# Shaping a minibinder to a TetR-family regulator

This site on a TetR-family transcriptional regulator from Hyphomicrobiales poses a mixed chemical problem. A binder has to cover hydrophobic side chains on an N-terminal tail and neighbouring helices while accommodating the polar and charged groups among them. All structures and binding outcomes here come from computation, not experiment.

Target sequence: MTVQIDTRTRILQAASITFVENGLQSSMATIADKARVAMGSLYHFFPSKEGLILEVCRQIAVTMEHVVVANIDPALPYEERVERYVRAYIEMIWSDATLAALYDYLTNTPAISRVEMLEIFRTVTEHSVAVFKRSDVEEAEAPLSAQLTGSFIRGAIRNTLKRHRATQQPLTEVHVNRIVDMCLRALTV

The starting binder, our first lead, has 64 residues in four helices: MKEYTEEELAEELLKIAKKAGVKDPEKVIEYLASGNAAGLLSLLMKYVENGDEEKAEKVLERFK

A model of the two together, with the target as the first chain:
Amino acid sequence: MTVQIDTRTRILQAASITFVENGLQSSMATIADKARVAMGSLYHFFPSKEGLILEVCRQIAVTMEHVVVANIDPALPYEERVERYVRAYIEMIWSDATLAALYDYLTNTPAISRVEMLEIFRTVTEHSVAVFKRSDVEEAEAPLSAQLTGSFIRGAIRNTLKRHRATQQPLTEVHVNRIVDMCLRALTV
Amino acid sequence: MKEYTEEELAEELLKIAKKAGVKDPEKVIEYLASGNAAGLLSLLMKYVENGDEEKAEKVLERFK
């Protein structure tokens, strides 16, 4: 059986690259050209640029769910859950430079409303909170504490990897283990 | 660096899904290729391009 990449997928991949390279001001014509589709076909799948931007953002959330949070057994001890999360997050961010740049860009842009952002990332956020939730934190504080911890760790990883990528050096296992160690030590406070 | 067409990358992913023990590997690859998980497909294709078959296999094991 021959597997074919459908037109919708080609459009989403082209849009992701275009937004990273040229920004959200990029024309639908530029995206159609990169995807090698006619403008009519592009508008058939995505009647507006806003809808295309939202779907690109949803693709990031889907990827995070599958590769970062869904791999973590909730029965594991806290430190082990966090280590698995951190390693998987580093892997995701490092392995796909387009995803990494796009995620950083889209989470910092006013082009997506707070309500839309919360809904797109709802499931990933809920699962991430479960990873960072500690039993030694007061019950009323625990969800907010887990949310803050997750936000801190993700931001530290993204910025660290962004700067390392700019050096054009490989990311070695020694580098990964150092980042993991720093994250785990930060959580002992 | 090995160059692949998108179709060649999808065929390599199918082989890896079979190796990973995915119950219906053709349907999983069709799901990925249909735009439902375009970002995940992009990540998997990068793993194949870079020769990181074990990383691709680990992700695909989620579909057992």
């Amino acid at each position: 059986m021959t597997v074919q990449i459908d037109t919708r997928t080609r459009i989403l991949q082209a849009a992701s690259i275009t937004f990273v390279e040229n920004g959200l001001q990029s024309s639908m014509a530029t995206i159609a050209d990169k995807a090698r589709v006619a403008m009519g076909s592009l508008y058939h799948f995505f009647p507006s640029k806003e809808g295309l931007i939202l779907e690109v953002c949803r693709q990031i959330a889907v990827t995070m769910e599958h590769v970062v949070v869904a791999n973590i057994d909730p029965a594991l001890p806290y430190e082990e859950r966090v280590e698995r999360y951190v390693r998987a997050y580093i892997e995701m961010i490092w392995s796909d430079a387009t995803l990494a740049a796009l995620y950083d860009y889209l989470t910092n842009t006013p082009a997506i409303s707070r309500v839309e952002m919360l809904e797109i990332f709802r499931t990933v956020t809920e699962h991430s909170v479960a990873v960072f939730k500690r039993s030694d934190v007061e019950e009323a504080e625990a969800p907010l504490s887990a949310q803050l911890t997750g936000s801190f760790i993700r931001g530290a990883i993204r910025n660290t990897l962004k700067r390392h990528r700019a050096t054009q050096q490989p990311l070695t296992e020694v580098h990964v283990n150092r980042i993991v160690d720093m994250c785990l030590r930060a959580l002992t406070v | 660096m090995k160059e692949y067409t998108e179709e060649e990358l999808a065929e390599e992913l199918l082989k890896i899904a079979k190796k990973a023990g995915v119950k219906d590997p053709e349907k999983v690859i069709e799901y990925l290729a249909s735009g439902n998980a375009a970002g995940l497909l992009s990540l998997l294709m990068k793993y194949v391009e870079n020769g990181d078959e074990e990383k691709a296999e680990k992700v695909l094991e989620r579909f057992k």

Target residues are labelled as such, and all others belong to the binder.

## Variant 1

Gly39Ala + Lys46Pro is expected to reduce affinity, and no reliable bound model emerges. In the lead, the Gly39 backbone hydrogen-bonds to target Gln59, and Lys46 rests against target Asp96. A methyl group could crowd the first contact and proline could distort helix 3, so either may be responsible.

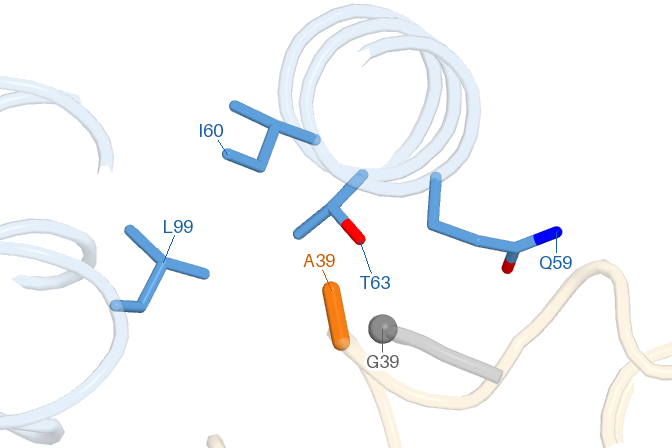
Gly39Ala near target Gln59 and Thr63, with the old side chain gray, the new one orange and target residues blue. Throughout, dashed lines are the polar contacts of just the one model drawn; the text follows the consensus of the predictions, so the two can differ.

## Variant 2

Arg62Glu gives a predicted loss. Arg62, on helix 4, hydrogen-bonds to target Asn71 and the backbone of target His66. Glutamate is shorter and cannot donate those bonds, which may matter in this setting, though the model is too uncertain to tell.

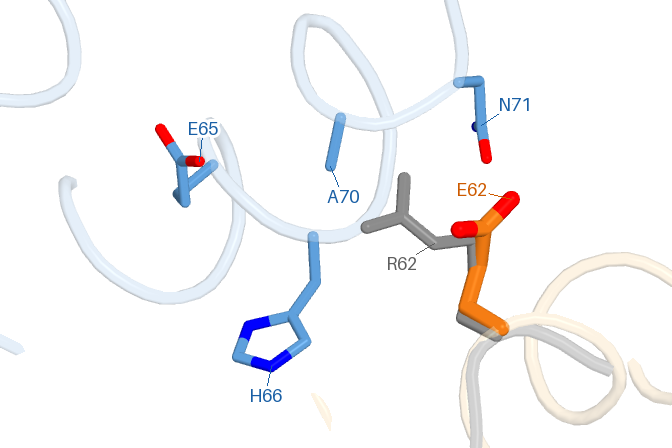
Arg62Glu overlaid on the earlier pose, near target His66 and Asn71.

## Variant 3

Glu11Asp + Leu40Tyr is expected to reduce affinity, leaving the binder's placement uncertain. Glu11 only grazes the target's tail, whereas Leu40, on helix 3, lies against target His66 and bonds through its backbone to target Thr63. A ring too bulky for that space is the likelier cause.

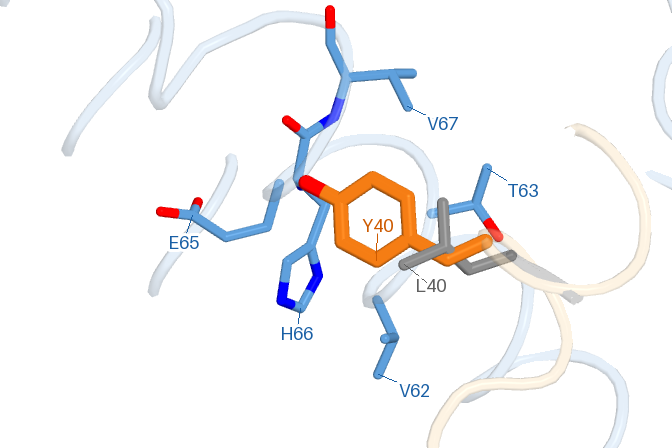
Leu40Tyr overlaid on the earlier pose, near target Thr63 and His66.

## Variant 4

Tyr31Leu + Leu40Phe brings a predicted loss, with no dependable pose. Tyr31, on helix 2, only brushes target His66. Suspicion again falls on a ring at position 40, although neither aromatic was tried alone.

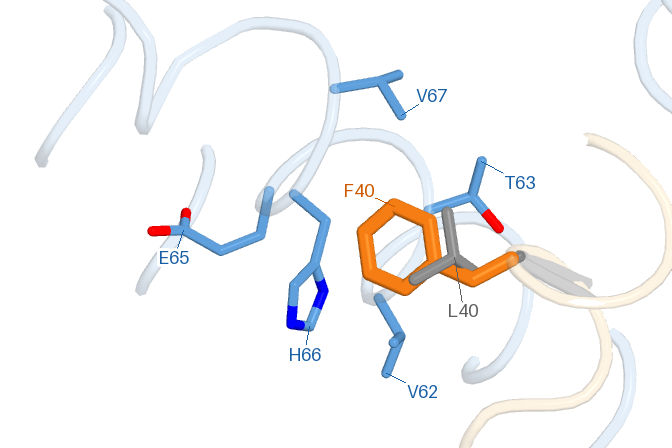
Leu40Phe overlaid on the earlier pose, beside target Thr63, His66 and Val67.

## Variant 5

Glu6Asp + Ala10Val is expected to enhance affinity and becomes the current lead. Both sit on helix 1. Asp6 keeps the contact with target Ile5, while Val10 reaches both target Val3 and Ile5, where alanine met only Val3. Fuller hydrophobic coverage plausibly outweighs contacts lost at Ala33 and Arg62.

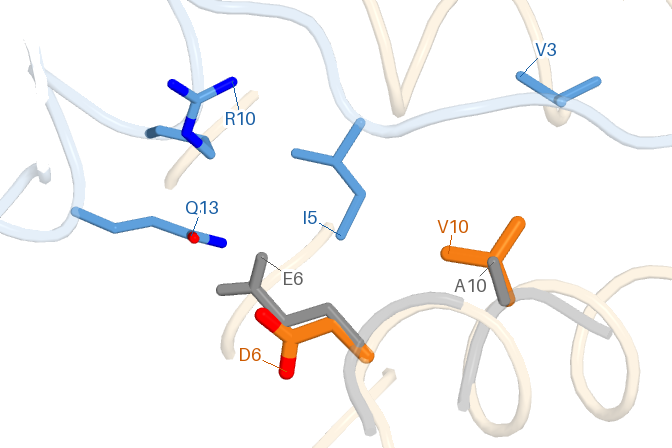
Ala10Val and Glu6Asp beside target Val3 and Ile5.

## Variant 6

Asn36Lys + Met45Gln + Tyr47Gln gives a predicted gain, and all three carry forward. In the loop before helix 3, Lys36 adds a backbone hydrogen bond to target Gln59. Gln45 gives up methionine's contact with target Ile5 and just reaches target Gln13. Gln47 keeps tyrosine's packing on target Ser95 and adds hydrogen bonds to it and target Glu91. Amides seem suited to this polar patch, but the credit cannot be divided.

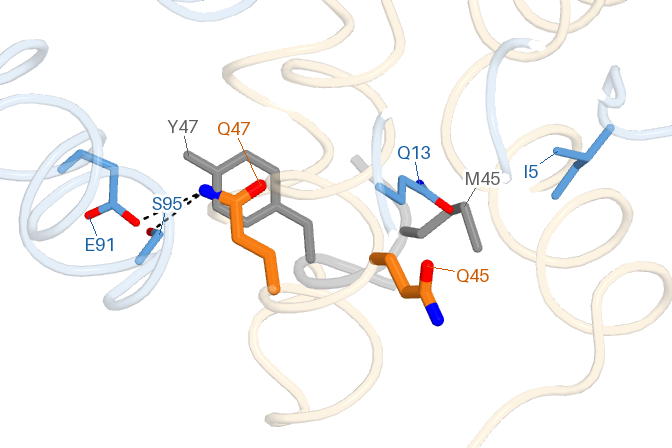
Tyr47Gln and Met45Gln with target Ile5, Gln13, Glu91 and Ser95.

## Variant 7

With Leu14Met + Ala33Gln, the prediction is a loss. Position 14 meets target Met1 either way. Ala33, on helix 2, sits against target Ile5 and bonds through its backbone to target Asp6 and Thr9. Gln33 trades all that for a bond to the target Thr2 backbone, suggesting that a longer side chain prevents close approach.

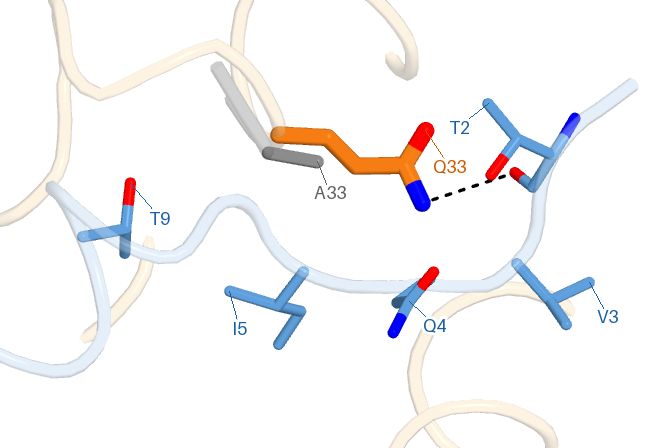
Ala33Gln near target Thr2, Ile5 and Thr9.

## Variant 8

Glu11Asp + Lys55Gly leaves predicted affinity about level, so the lead stands. Asp11 has no stable target contact, and Gly55, on helix 4, loses lysine's salt bridge to target Glu91. That bridge may be worth little, or new contacts at Leu40 and Val59 may compensate.

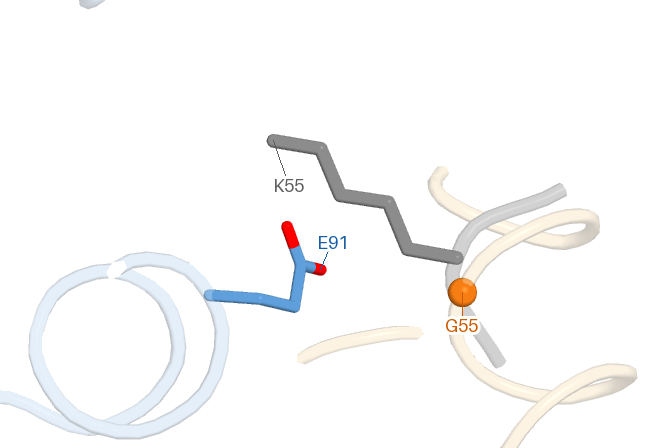
Lys55Gly opposite target Glu91.

## Variant 9

Leu9Phe + Lys36Leu + Ala38Arg produces a large predicted loss and no credible complex. Leu9 is peripheral, and Lys36 bonds through its backbone. Ala38, however, nestles among target Thr9, Leu12 and Gln59, where arginine probably cannot fit.

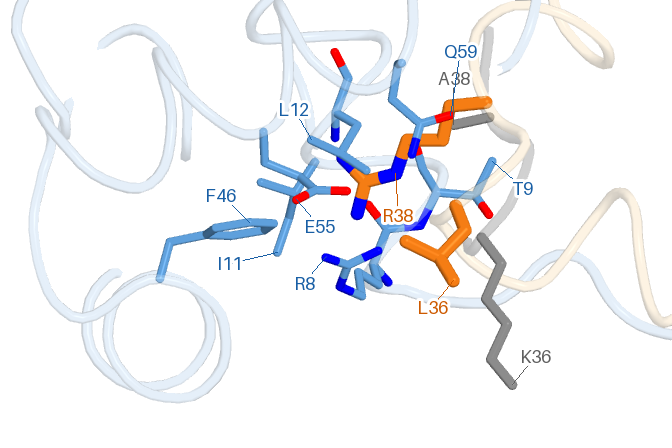
Ala38Arg and Lys36Leu overlaid on the earlier pose, near target Thr9, Leu12 and Gln59.

## Variant 10

Leu41Glu + Gln45Met is expected to reduce affinity sharply, with no settled pose. Leu41, on helix 3, covers target Ile5, while Gln45 hardly reaches target Gln13. Earlier leads accommodated Met45, so placing a carboxylate against isoleucine looks the more costly change.

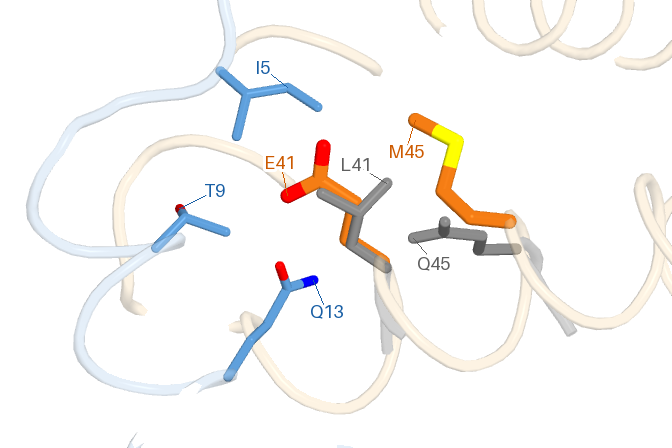
Leu41Glu and Gln45Met overlaid on the earlier pose, near target Ile5 and Gln13.

## Variant 11

Ser42Thr alone yields a predicted gain and becomes the current lead. Serine only skims target Gln13 and Asp96, whereas threonine packs against Gln13 and hydrogen-bonds to it. Gln45 now bonds to that glutamine too. The added methyl may fill a gap and orient the hydroxyl.

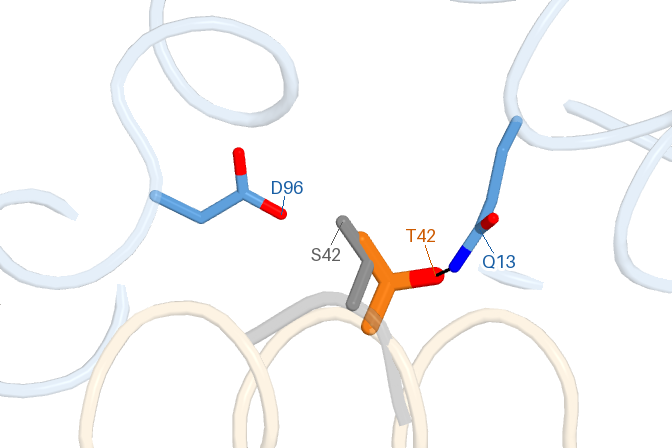
Ser42Thr beside target Gln13 and Asp96.

## Variant 12

Glu30Asp + Lys36Leu is expected to reduce affinity. The shorter Asp30, on helix 2, largely loses touch with target Val3, while Leu36 keeps the backbone bond to target Gln59. Contacts with target Ile5 and Gln13 also thin out, for reasons that are unclear.

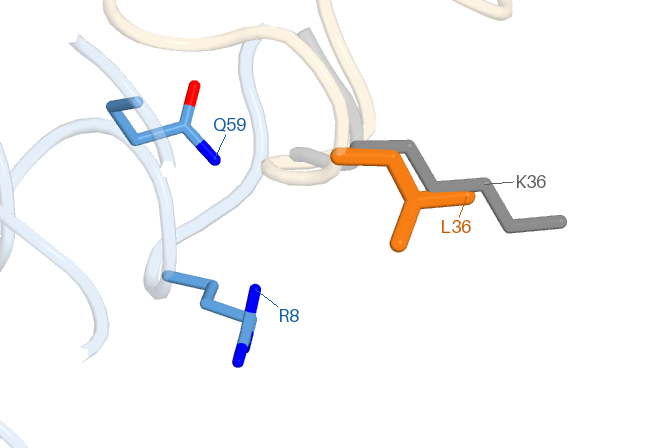
Lys36Leu near target Arg8 and Gln59.

## Variant 13

For Glu11Asp + Arg62Gln, predicted affinity is essentially unchanged, and the lead stays. Position 11 remains marginal. Gln62 exchanges arginine's contacts with target Ala70 and Asn71 for hydrogen bonds to target His66, so a positive charge appears dispensable here.

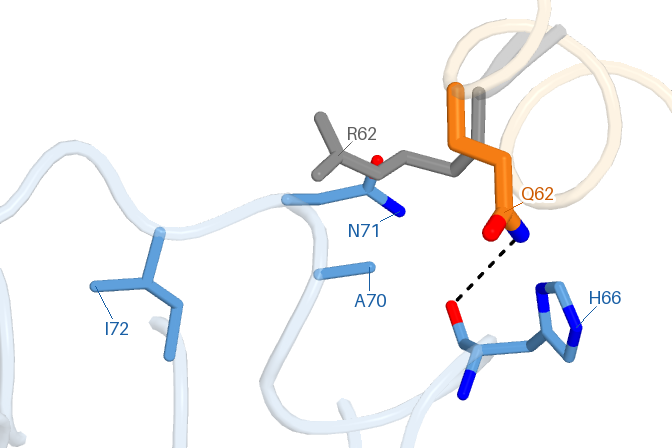
Arg62Gln beside target His66, Ala70 and Asn71.

## Variant 14

A large predicted loss follows Asp6Asn + Leu40Tyr, which has no trustworthy pose. Asp6 lay against target Ile5, and Leu40 against target His66. Asparagine keeps the shape but drops the charge, while tyrosine again may crowd the interface.

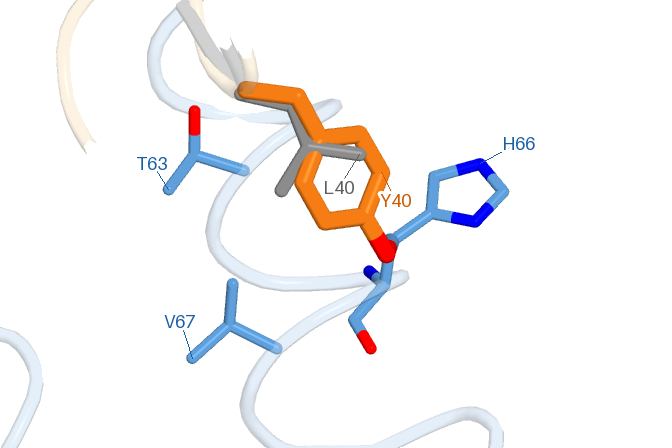
Leu40Tyr near target Thr63, His66 and Val67.

## Variant 15

Glu26Met + Leu40Val + Leu43Gln is expected to reduce affinity greatly, and its docking is unresolved. In the lead, Glu26 touches target Met1, and Leu43 packs against target Thr63, Val67 and Ser95. Shortening one helix 3 leucine and making another polar probably weakens the central packing.

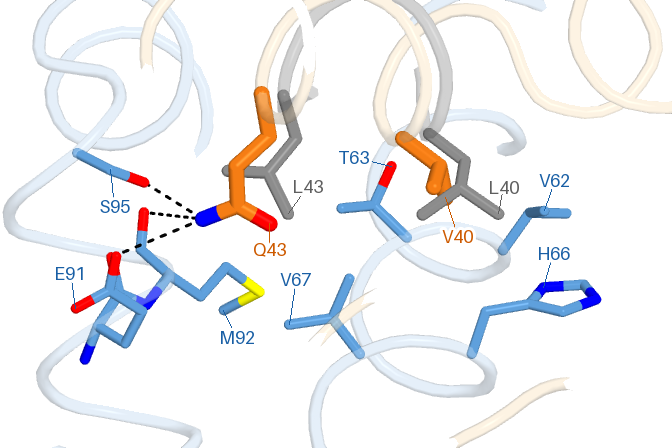
Leu43Gln and Leu40Val facing target Thr63, His66, Val67 and Ser95.

## Variant 16

Leu14Glu makes little predicted difference and is not kept. It removes a helix 1 contact with target Met1, as do accompanying shifts at Glu26 and Ile29. The very tip of the tail apparently contributes little.

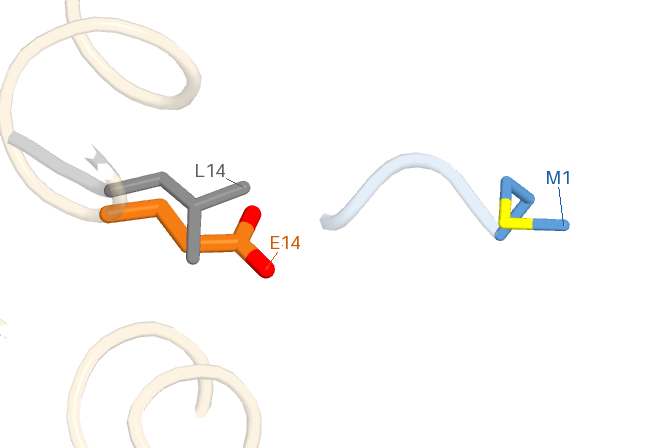
Leu14Glu near target Met1.

## Variant 17

Asp6Asn + Ala33Gln + Leu41Asp comes out as a large predicted loss, without a convincing bound structure. All three original residues contact target Ile5. Adding bulk at 33 and charge at 41 plausibly spoils that packing, though individual effects are unknown.

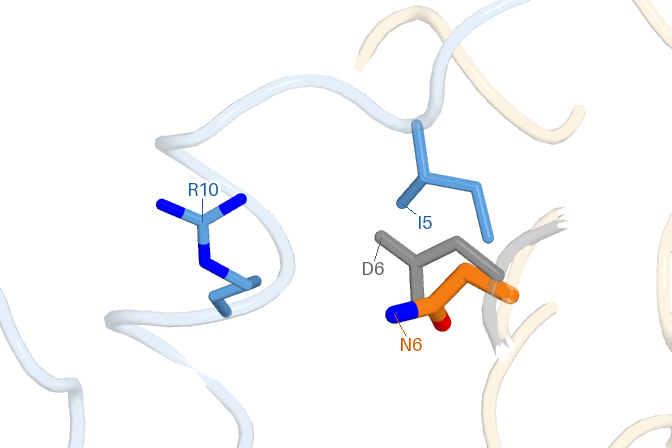
Asp6Asn overlaid on the earlier pose, near target Ile5 and Arg10.

## Variant 18

Val10Leu + Arg62Glu is expected to enhance affinity and takes the lead. Val10 now touches only target Ile5, but leucine spans target Val3, Gln4 and Ile5. Glu62 loses arginine's bond to the target Ala70 backbone, instead bonding to target His66 and packing against His66, Ala70 and Asn71. Arg62Glu alone gave a predicted loss in the starting design, so either its surroundings now suit it or Leu10 offsets its cost.

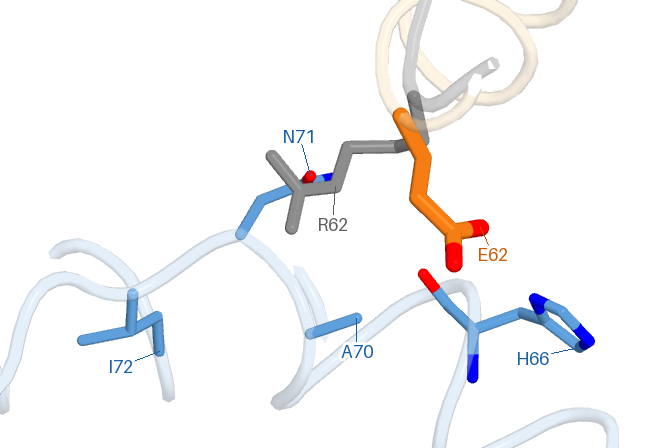
Arg62Glu beside target His66, Ala70 and Asn71.

## What this target wants from a binder

Variant 18 is the best design overall, with a confidently modelled interface and a large predicted gain over the start. It carries Glu6Asp + Ala10Leu + Asn36Lys + Ser42Thr + Met45Gln + Tyr47Gln + Arg62Glu.

Final sequence: MKEYTDEELLEELLKIAKKAGVKDPEKVIEYLASGKAAGLLTLLQKQVENGDEEKAEKVLEEFK

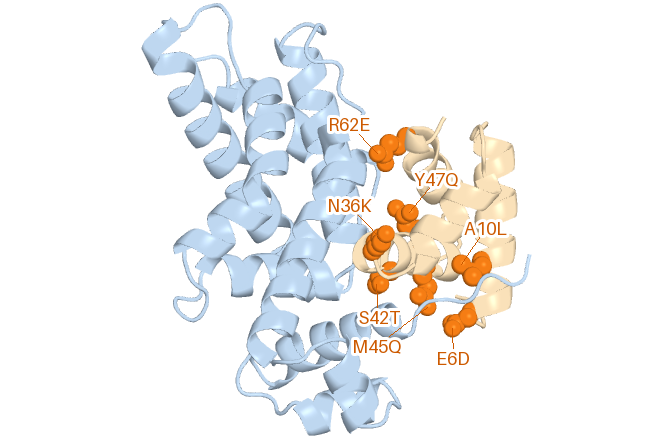
The final complex, with the target pale blue, the binder pale orange and substituted side chains as orange spheres.

The predictions favor hydrophobic coverage of target Val3 and Ile5, using Leu10 and Leu41. They favor small residues where the backbones approach: Ala33 near target Asp6, and Ala38 and Gly39 near target Gln59. Leucines at 40 and 43 appear to suit the target's helices around His66 and Met92.

Polar partners are favored along the edges, with Thr42 and Gln45 at target Gln13, Gln47 at target Ser95, and a hydrogen-bonding residue at 62 for target His66. Positions 11, 14 and 55 look more forgiving.

The predictions argue against bulk at 33 or 38, aromatics at 40, acids at 41 and proline within helix 3. Those warnings all come from combined substitutions, so they are less certain than the predicted benefit of Thr42, which was tested alone.